# Designing a minibinder against a pyrophosphokinase

The target is 2-amino-4-hydroxy-6-hydroxymethyldihydropteridine pyrophosphokinase from Zetaproteobacteria.

Target sequence: MNEYLIALGGNLGDAPATLRRARTAIAALPDTSVTASSLLYRTPPIGPPGQPDYYNAVIAVTTALSPLSLLDALQAIENCHGRVRLEHWGARTLDLDIIAMGTQIIEQPRLIVPHPYMHCRQFVLRPLCDIQPQWHHPLLGKSATSLLATVEQDEGVALTMGEIW

Starting binder sequence: MKKLVEKKISEEETEKVLKEFGVELDADFLVDILFKEYSKMGKNEIVLKLNGYVIKAKFDEGGRTYILIIYKKE

Predicted structure:
């Protein structure tokens, strides 16, 4: 059994409902269990004006799936929910990202683990700290809590309150 | 560092350009990272380091095209 951290995000339609359905679909994968869920965080859009609020969460998953098999399964779930790329590189119905596989390092054309930009994203680090605050980044040698503190010091605190979902 | 790509392209052209210049990165993976930096983080000029590549992207106003520059570590 392999342990993964998966980030969920979206800002189109009823995004909280979409993220709940995605979590249920992940839990329904063969030999797969969702072992922890973060709170759900809402952030105002930073990019182009007029975008809806973004929602983000992180879940811990135990599964027999290999990293690429899990990636394929996650992409299939995204496609079932009408994955959309808008003209202005903007709104997404559902994004599912593999953030980590324990402390393993994977560098393949389709998959880089830990996610190469998780360490500078409050919308990943804040929910990650809900469920694994002591997760250690195998390349940076810092805990999830330490990474979050660094980003908050540099950018200001962007996420303050999460909701049960 | 060896420069492999410098082109002004649209999002849709990314896969073709990566393949044409022998860049061993999945286009959907690269585009997703660039999208999040451009749209969600409010950045018009982006530098990524991925799988031994250094990737620079400079988006035009409106995001319809971008200048993609890719170097490979030797």
């Amino acid at each position: 059994m392999n342990e993964y951290l998966i980030a969920l995000g979206g800002n189109l339609g009823d995004a909280p409902a979409t993220l709940r359905r995605a979590r249920t679909a992940i839990a329904a994968l063969p030999d797969t269990s969702v072992t922890a869920s973060s709170l759900l965080y809402r952030t105002p859009p930073i990019g182009p004006p007029g975008q809806p609020d973004y929602y983000n969460a992180v879940i811990a998953v135990t599964t027999a799936l290999s990293p690429l098999s899990l990636l394929d399964a996650l992409q299939a779930i995204e496609n079932c929910h009408g994955r959309v790329r808008l003209e202005h590189w903007g709104a997404r119905t559902l994004d599912l990202d593999i953030i980590a596989m324990g402390t393993q390092i994977i560098e393949q054309p389709r998959l880089i683990v830990p996610h190469p930009y998780m360490h500078c994203r409050q919308f990943v680090l804040r929910p990650l700290c809900d469920i694994q605050p002591q997760w250690h980044h195998p390349l940076l040698g810092k805990s999830a809590t330490s990474l979050l503190a660094t980003v908050e010091q540099d950018e200001g605190v962007a996420l303050t309150m999460g909701e049960i979902w | 560092m060896k420069k492999l790509v410098e082109k002004k392209i649209s999002e849709e052209e990314t896969e073709k350009v990566l393949k044409e210049f022998g860049v061993e990165l999945d286009a959907d993976f690269l585009v997703d990272i660039l999208f999040k930096e451009y749209s969600k983080m409010g950045k018009n000029e982006i530098v990524l380091k991925l799988n031994g590549y250094v990737i620079k992207a400079k988006f035009d106003e409106g995001g319809r095209t971008y200048i993609l520059i890719i170097y490979k570590k030797e």

Every structure and binding outcome here comes from computation, with nothing measured in the laboratory.

## Helix 1, helix 2 and the loop between them

Trial 1: What do the binder changes L25->V, in the loop before helix 2, and M41->L, in that helix, do together?

Result: Computed binding stays about level, and the starting design remains the best design so far. Either side chain at position 25 only grazes the target's P109. The binder's M41 brushes the target's I46, F123 and E155, while leucine reaches only I46. Contacts this light probably leave little to lose.

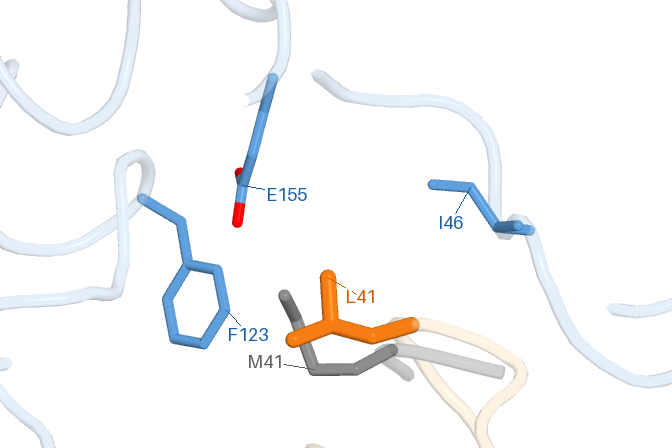
The binder's M41->L, with the old side chain in gray, the new one in orange and the target's I46, F123 and E155 in blue. Here and below, any dashes link polar atoms that lie close in one sampled model; some don't hold up in repeat predictions, and the text doesn't count them.

Trial 2: How does E11->L, in the binder's helix 1, fare?

Result: It ranks worse and is dropped. Glutamate forms a salt bridge with the target's R85, which uncharged leucine cannot do. That may explain the loss, but the variant cannot be placed reliably on the target, so its contacts are unknown.

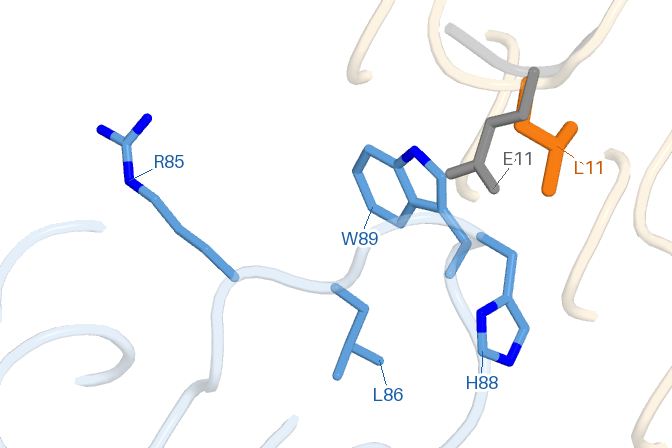
E11->L with the target's R85, L86, H88 and W89.

Trial 3: What about D28->N, early in the binder's helix 2?

Result: The change is predicted to be harmless, but it is not kept. Aspartate's salt bridge to the target's R85 gives way to faint contact with Q75 and R85. Meanwhile, the binder's D32 gains a salt bridge with the target's R83, which may compensate.

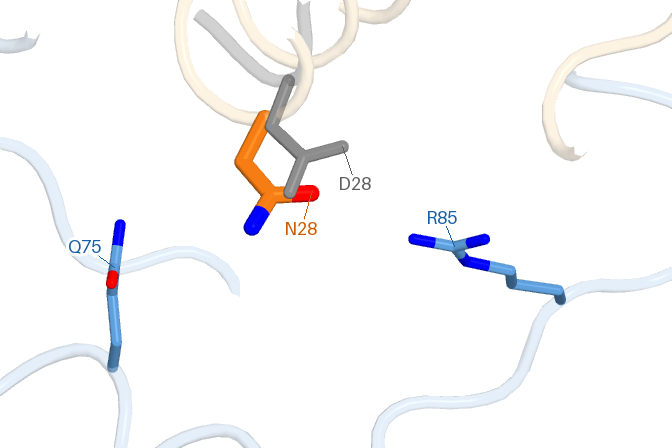
D28->N with the target's Q75 and R85.

Trial 4: What happens with D32->H, a turn further along helix 2?

Result: Computed binding goes down, so D32 stays. This aspartate lies near the target's acidic D95 and D97 but forms a salt bridge with its R92. The histidine variant has no dependable modelled position; plausibly, losing the bridge costs more than easing the repulsion saves.

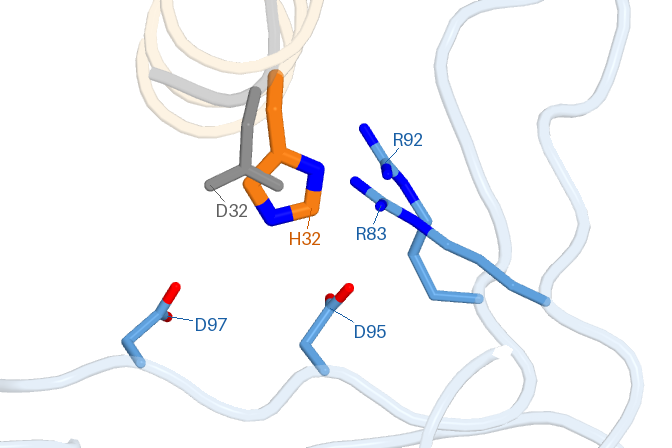
D32->H, laid onto the earlier design's pose, with the target's R83, R92, D95 and D97.

Trial 5: What does F35->S do in the middle of helix 2?

Result: The design ranks about the same, and the change is set aside. Phenylalanine rests against the target's W89 and R92, whereas the much smaller serine makes a hydrogen bond to R92. The polar contact may offset the lost packing.

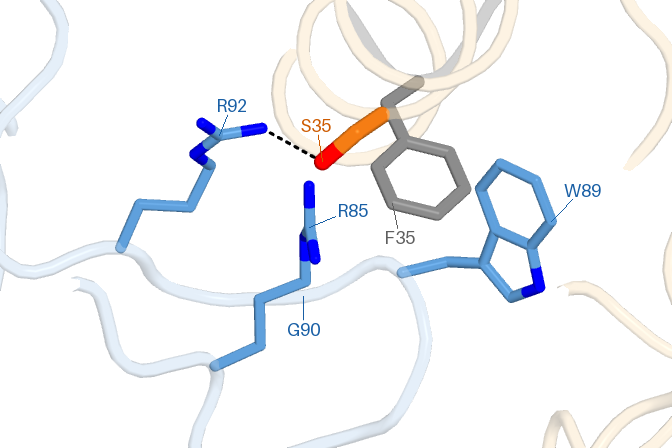
F35->S with the target's R85, W89, G90 and R92.

Trial 6: How does K40->Q, late in helix 2, affect the design?

Result: There is a large predicted gain, and this becomes the best design so far. Like lysine, glutamine lies against the target's Y54 and F123, but it adds a hydrogen bond to the target's N56. A neutral amide seems to suit this site, finding a polar partner without placing a charge in a partly hydrophobic setting. Elsewhere, the binder's I33 gains a backbone hydrogen bond to the target's R121, and the binder's K36 and Y38 settle against the target's F123 and P48, respectively.

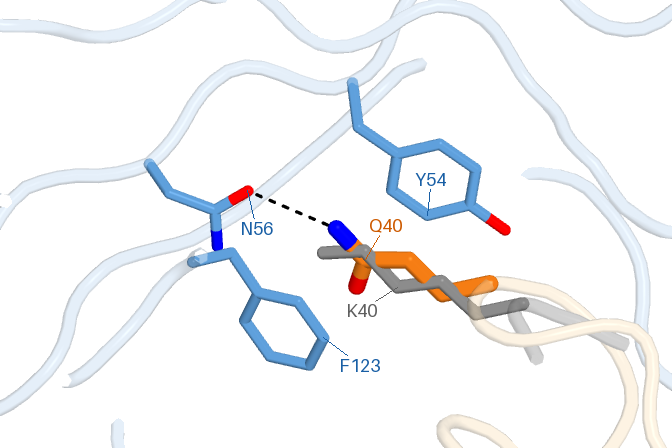
K40->Q with the target's Y54, N56 and F123.

## Around the target's W89, Y117 and R121

Trial 7: What comes of pairing L34->Y, in the binder's helix 2, with F59->L, in strand 3?

Result: The pair is predicted to be harmful and is discarded. Both original residues touch the target's W89, and neither replacement holds a stable contact with the target. The binder's V31 loses W89 too. Poorer packing around this tryptophan is a likely cause, though neither change can be blamed separately.

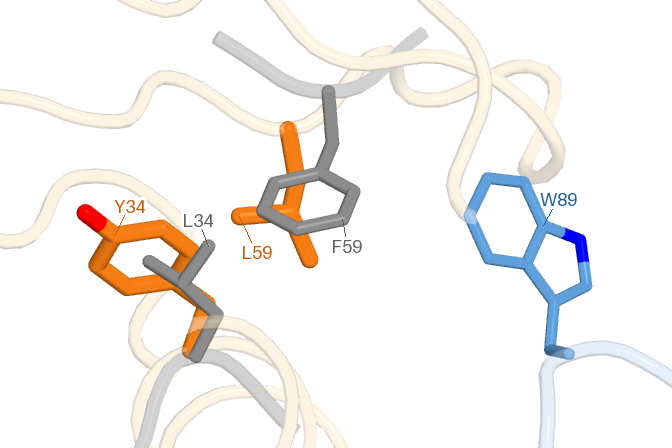
L34->Y and F59->L with the target's W89.

Trial 8: How does L48->Q, in the binder's strand 2, compare?

Result: It brings a predicted loss, and leucine stays. Both side chains lie against the target's Y117, but a polar amide may be a poorer partner for the ring. Contacts shift elsewhere as well: despite some additions, the binder's E11 and V31 come away from the target's W89.

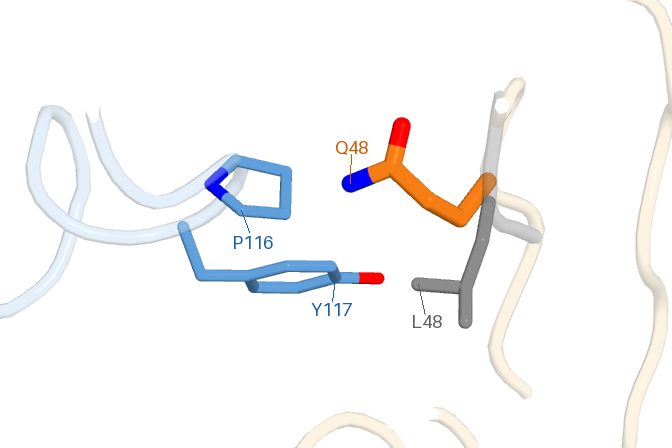
L48->Q with the target's P116 and Y117.

Trial 9: What follows from the charge reversal E37->K in helix 2?

Result: Computed binding goes down sharply, and the change is rejected. Glutamate forms a salt bridge with the target's R121, so lysine would put one positive charge beside another. Repulsion is a reasonable inference, although the variant yields no trustworthy arrangement of the complex to inspect.

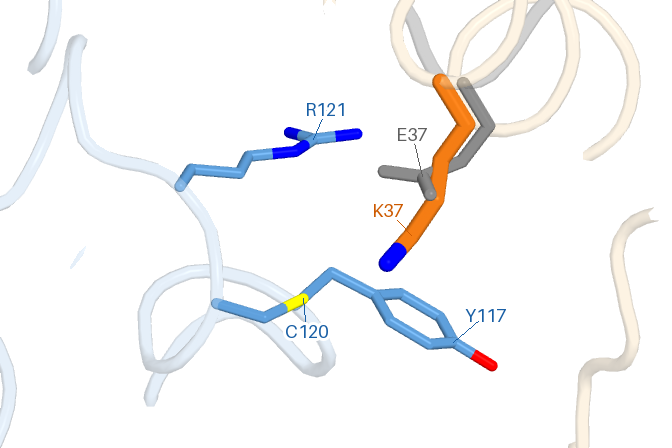
E37->K with the target's Y117, C120 and R121.

Trial 10: What does L48->K do in strand 2?

Result: This variant ranks worse and is not kept. Lysine preserves leucine's contact with the target's Y117, and the binder's L50 now reaches that ring too, so the contacts do not explain the loss. Together with the glutamine trial, it suggests that position 48 prefers a hydrophobic side chain.

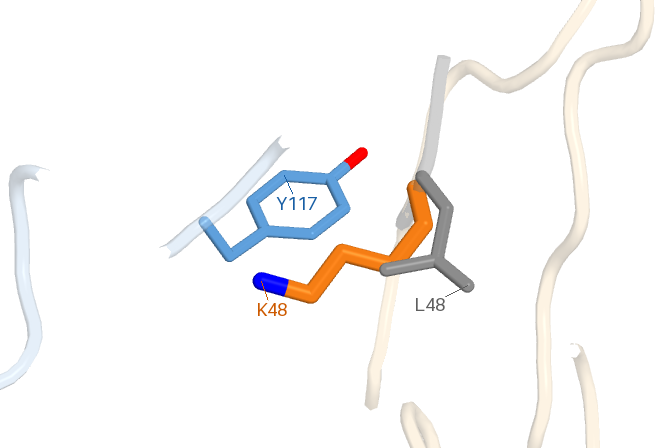
L48->K with the target's Y117.

## Helix 2 and the loop after strand 2

Trial 11: What is the effect of S39->V in the binder's helix 2?

Result: Computed binding is essentially unchanged, and serine stays. Both residues make a backbone-to-backbone hydrogen bond with the target's G47. Valine trades serine's hydrogen bond to the backbone of the target's W89 for packing against P48, Q51, Y54 and W89, apparently an even exchange.

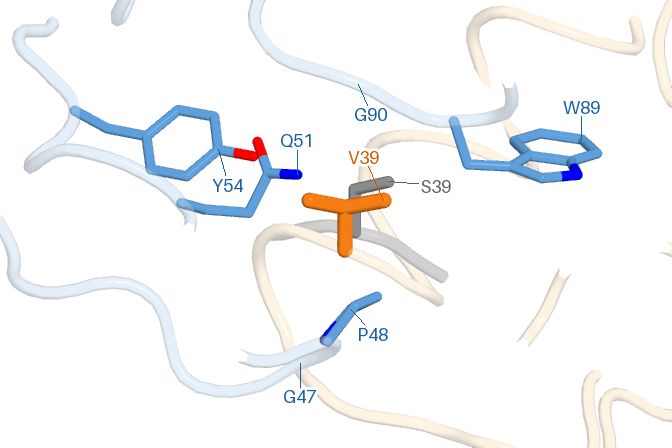
S39->V with the target's G47, P48, Q51, Y54, W89 and G90.

Trial 12: How do F35->R and E37->N, both in helix 2, fare together?

Result: The pair is predicted to be helpful, and both join Q40 in the best design so far. Arginine gives up phenylalanine's packing against the target's Y54, W89, G90 and R92, and brings its positive charge close to R92. Asparagine replaces the salt bridge to the target's R121 with a hydrogen bond and leans on Y117.

Nearby, the binder's S39 exchanges its hydrogen bond to the target's W89 for bonds to Q51 and Y54, and the binder's M41 meets the target's R121. These adjustments may outweigh the charge repulsion, but neither change can be credited alone.

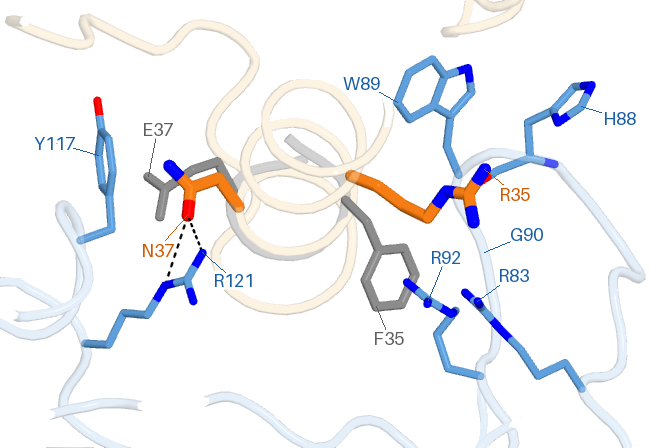
F35->R and E37->N with target residues including W89, R92, Y117 and R121.

Trial 13: What happens when K36->R, in helix 2, accompanies N51->D, in the loop after strand 2?

Result: The outcome is a predicted loss, so neither is carried forward. Arginine keeps lysine's salt bridges to the target's D95 and D97 but loses its packing against D95, R121 and F123. Aspartate at 51 loses the backbone hydrogen bond to the target's E107, perhaps because the two acids repel. Either change, or both, could be responsible.

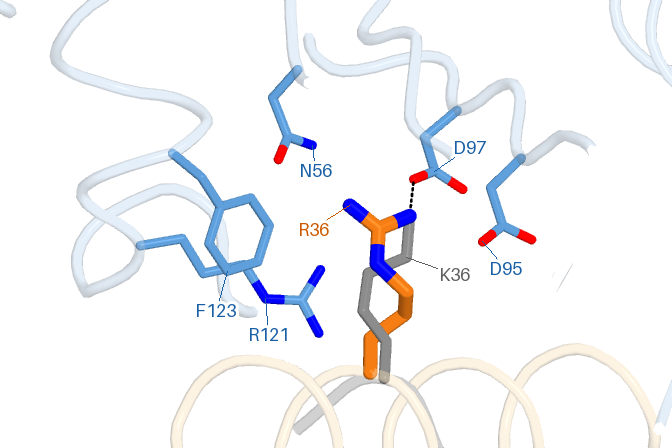
K36->R with the target's N56, D95, D97, R121 and F123.

Trial 14: What about F29->I, near the start of helix 2?

Result: Computed binding goes up, making this the best design so far. Phenylalanine contacts the target's I112 and P116, while isoleucine lies along R110, L111 and I112. The smaller, branched side chain may let the helix seat better. Consistent with that, the binder's I33 now reaches the target's P116, and the binder's E11 and D32 gain salt bridges to the target's R85 and R83, respectively.

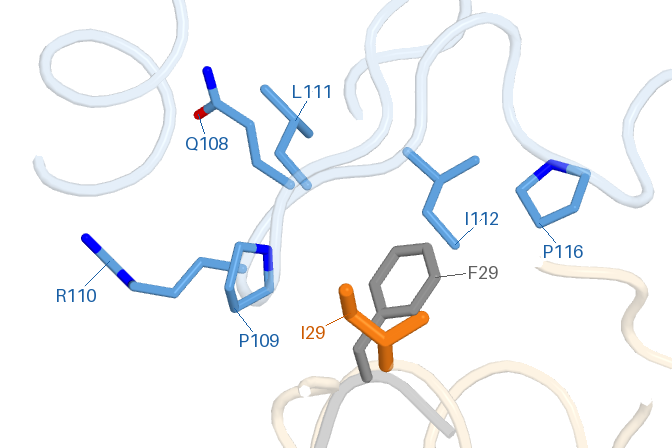
F29->I with target residues including R110, L111, I112 and P116.

Trial 15: How does the design respond to Y38->L in helix 2?

Result: It ranks far worse, and tyrosine stays. The tyrosine sits against the target's P48 and W89, and aromatic rings often pair well with proline and tryptophan. Leucine may be too small to do the same job, but the variant's placement is too uncertain to confirm this.

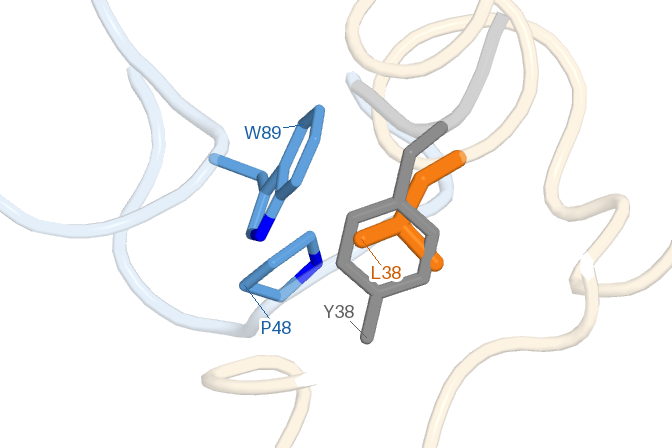
Y38->L with the target's P48 and W89.

Trial 16: What do R35->Y, in helix 2, and N51->R, in the loop after strand 2, do together?

Result: They are predicted to be harmless, and the best design so far stands. Tyrosine keeps arginine's contact with the target's W89 and removes the like charge near R85 and R92, but no longer rests on R85. Arginine at 51 retains the backbone hydrogen bond to the target's E107 and adds packing there. Any benefit may be cancelled as the binder's I29 leaves the target's L111 and I112, and the binder's V31 leaves the target's W89.

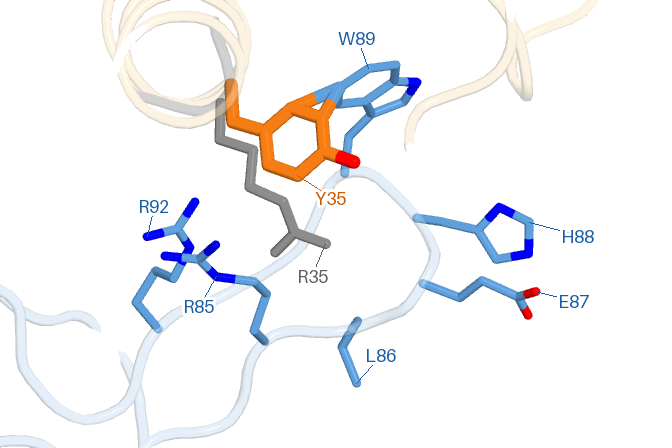
R35->Y with target residues including R85, W89 and R92.

## The whole interface

The best design overall comes from trial 14 and carries F29->I, F35->R, E37->N and K40->Q. It ranks far better than the start, and its interface is predicted with confidence.

Final binder sequence: MKKLVEKKISEEETEKVLKEFGVELDADILVDILRKNYSQMGKNEIVLKLNGYVIKAKFDEGGRTYILIIYKKE

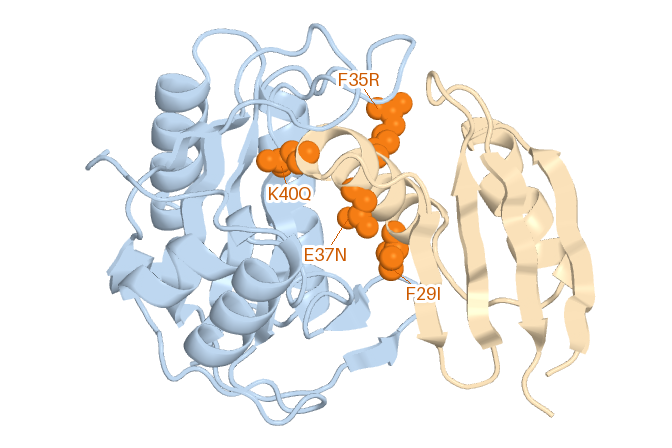
The final complex, with the target in pale blue, the binder in pale orange and side chains that differ from the start as orange spheres.

What does this target want from a binder?

The predictions favor an interface carried by the binder's helix 2. The clearest preferences are glutamine at 40, hydrogen bonding to the target's N56 beside Y54 and F123, and a branched hydrophobic isoleucine at 29, against the target's R110 to I112. They also favor keeping an aromatic tyrosine at 38, a hydrophobic leucine at 48, and acids at 11 and 32 facing the target's arginines. Asparagine at 37 suits the target's R121, at least alongside arginine at 35, while binder positions 28, 35 and 39 appear more tolerant.

The predictions argue most strongly against lysine at 37 and leucine at 38. They also disfavor removing the acid at 11 or 32, making 48 polar, and loosening the packing around the target's W89. The binder's L34, F59, K36 and N51 are reasonable to keep, though the predicted losses there come only from paired changes.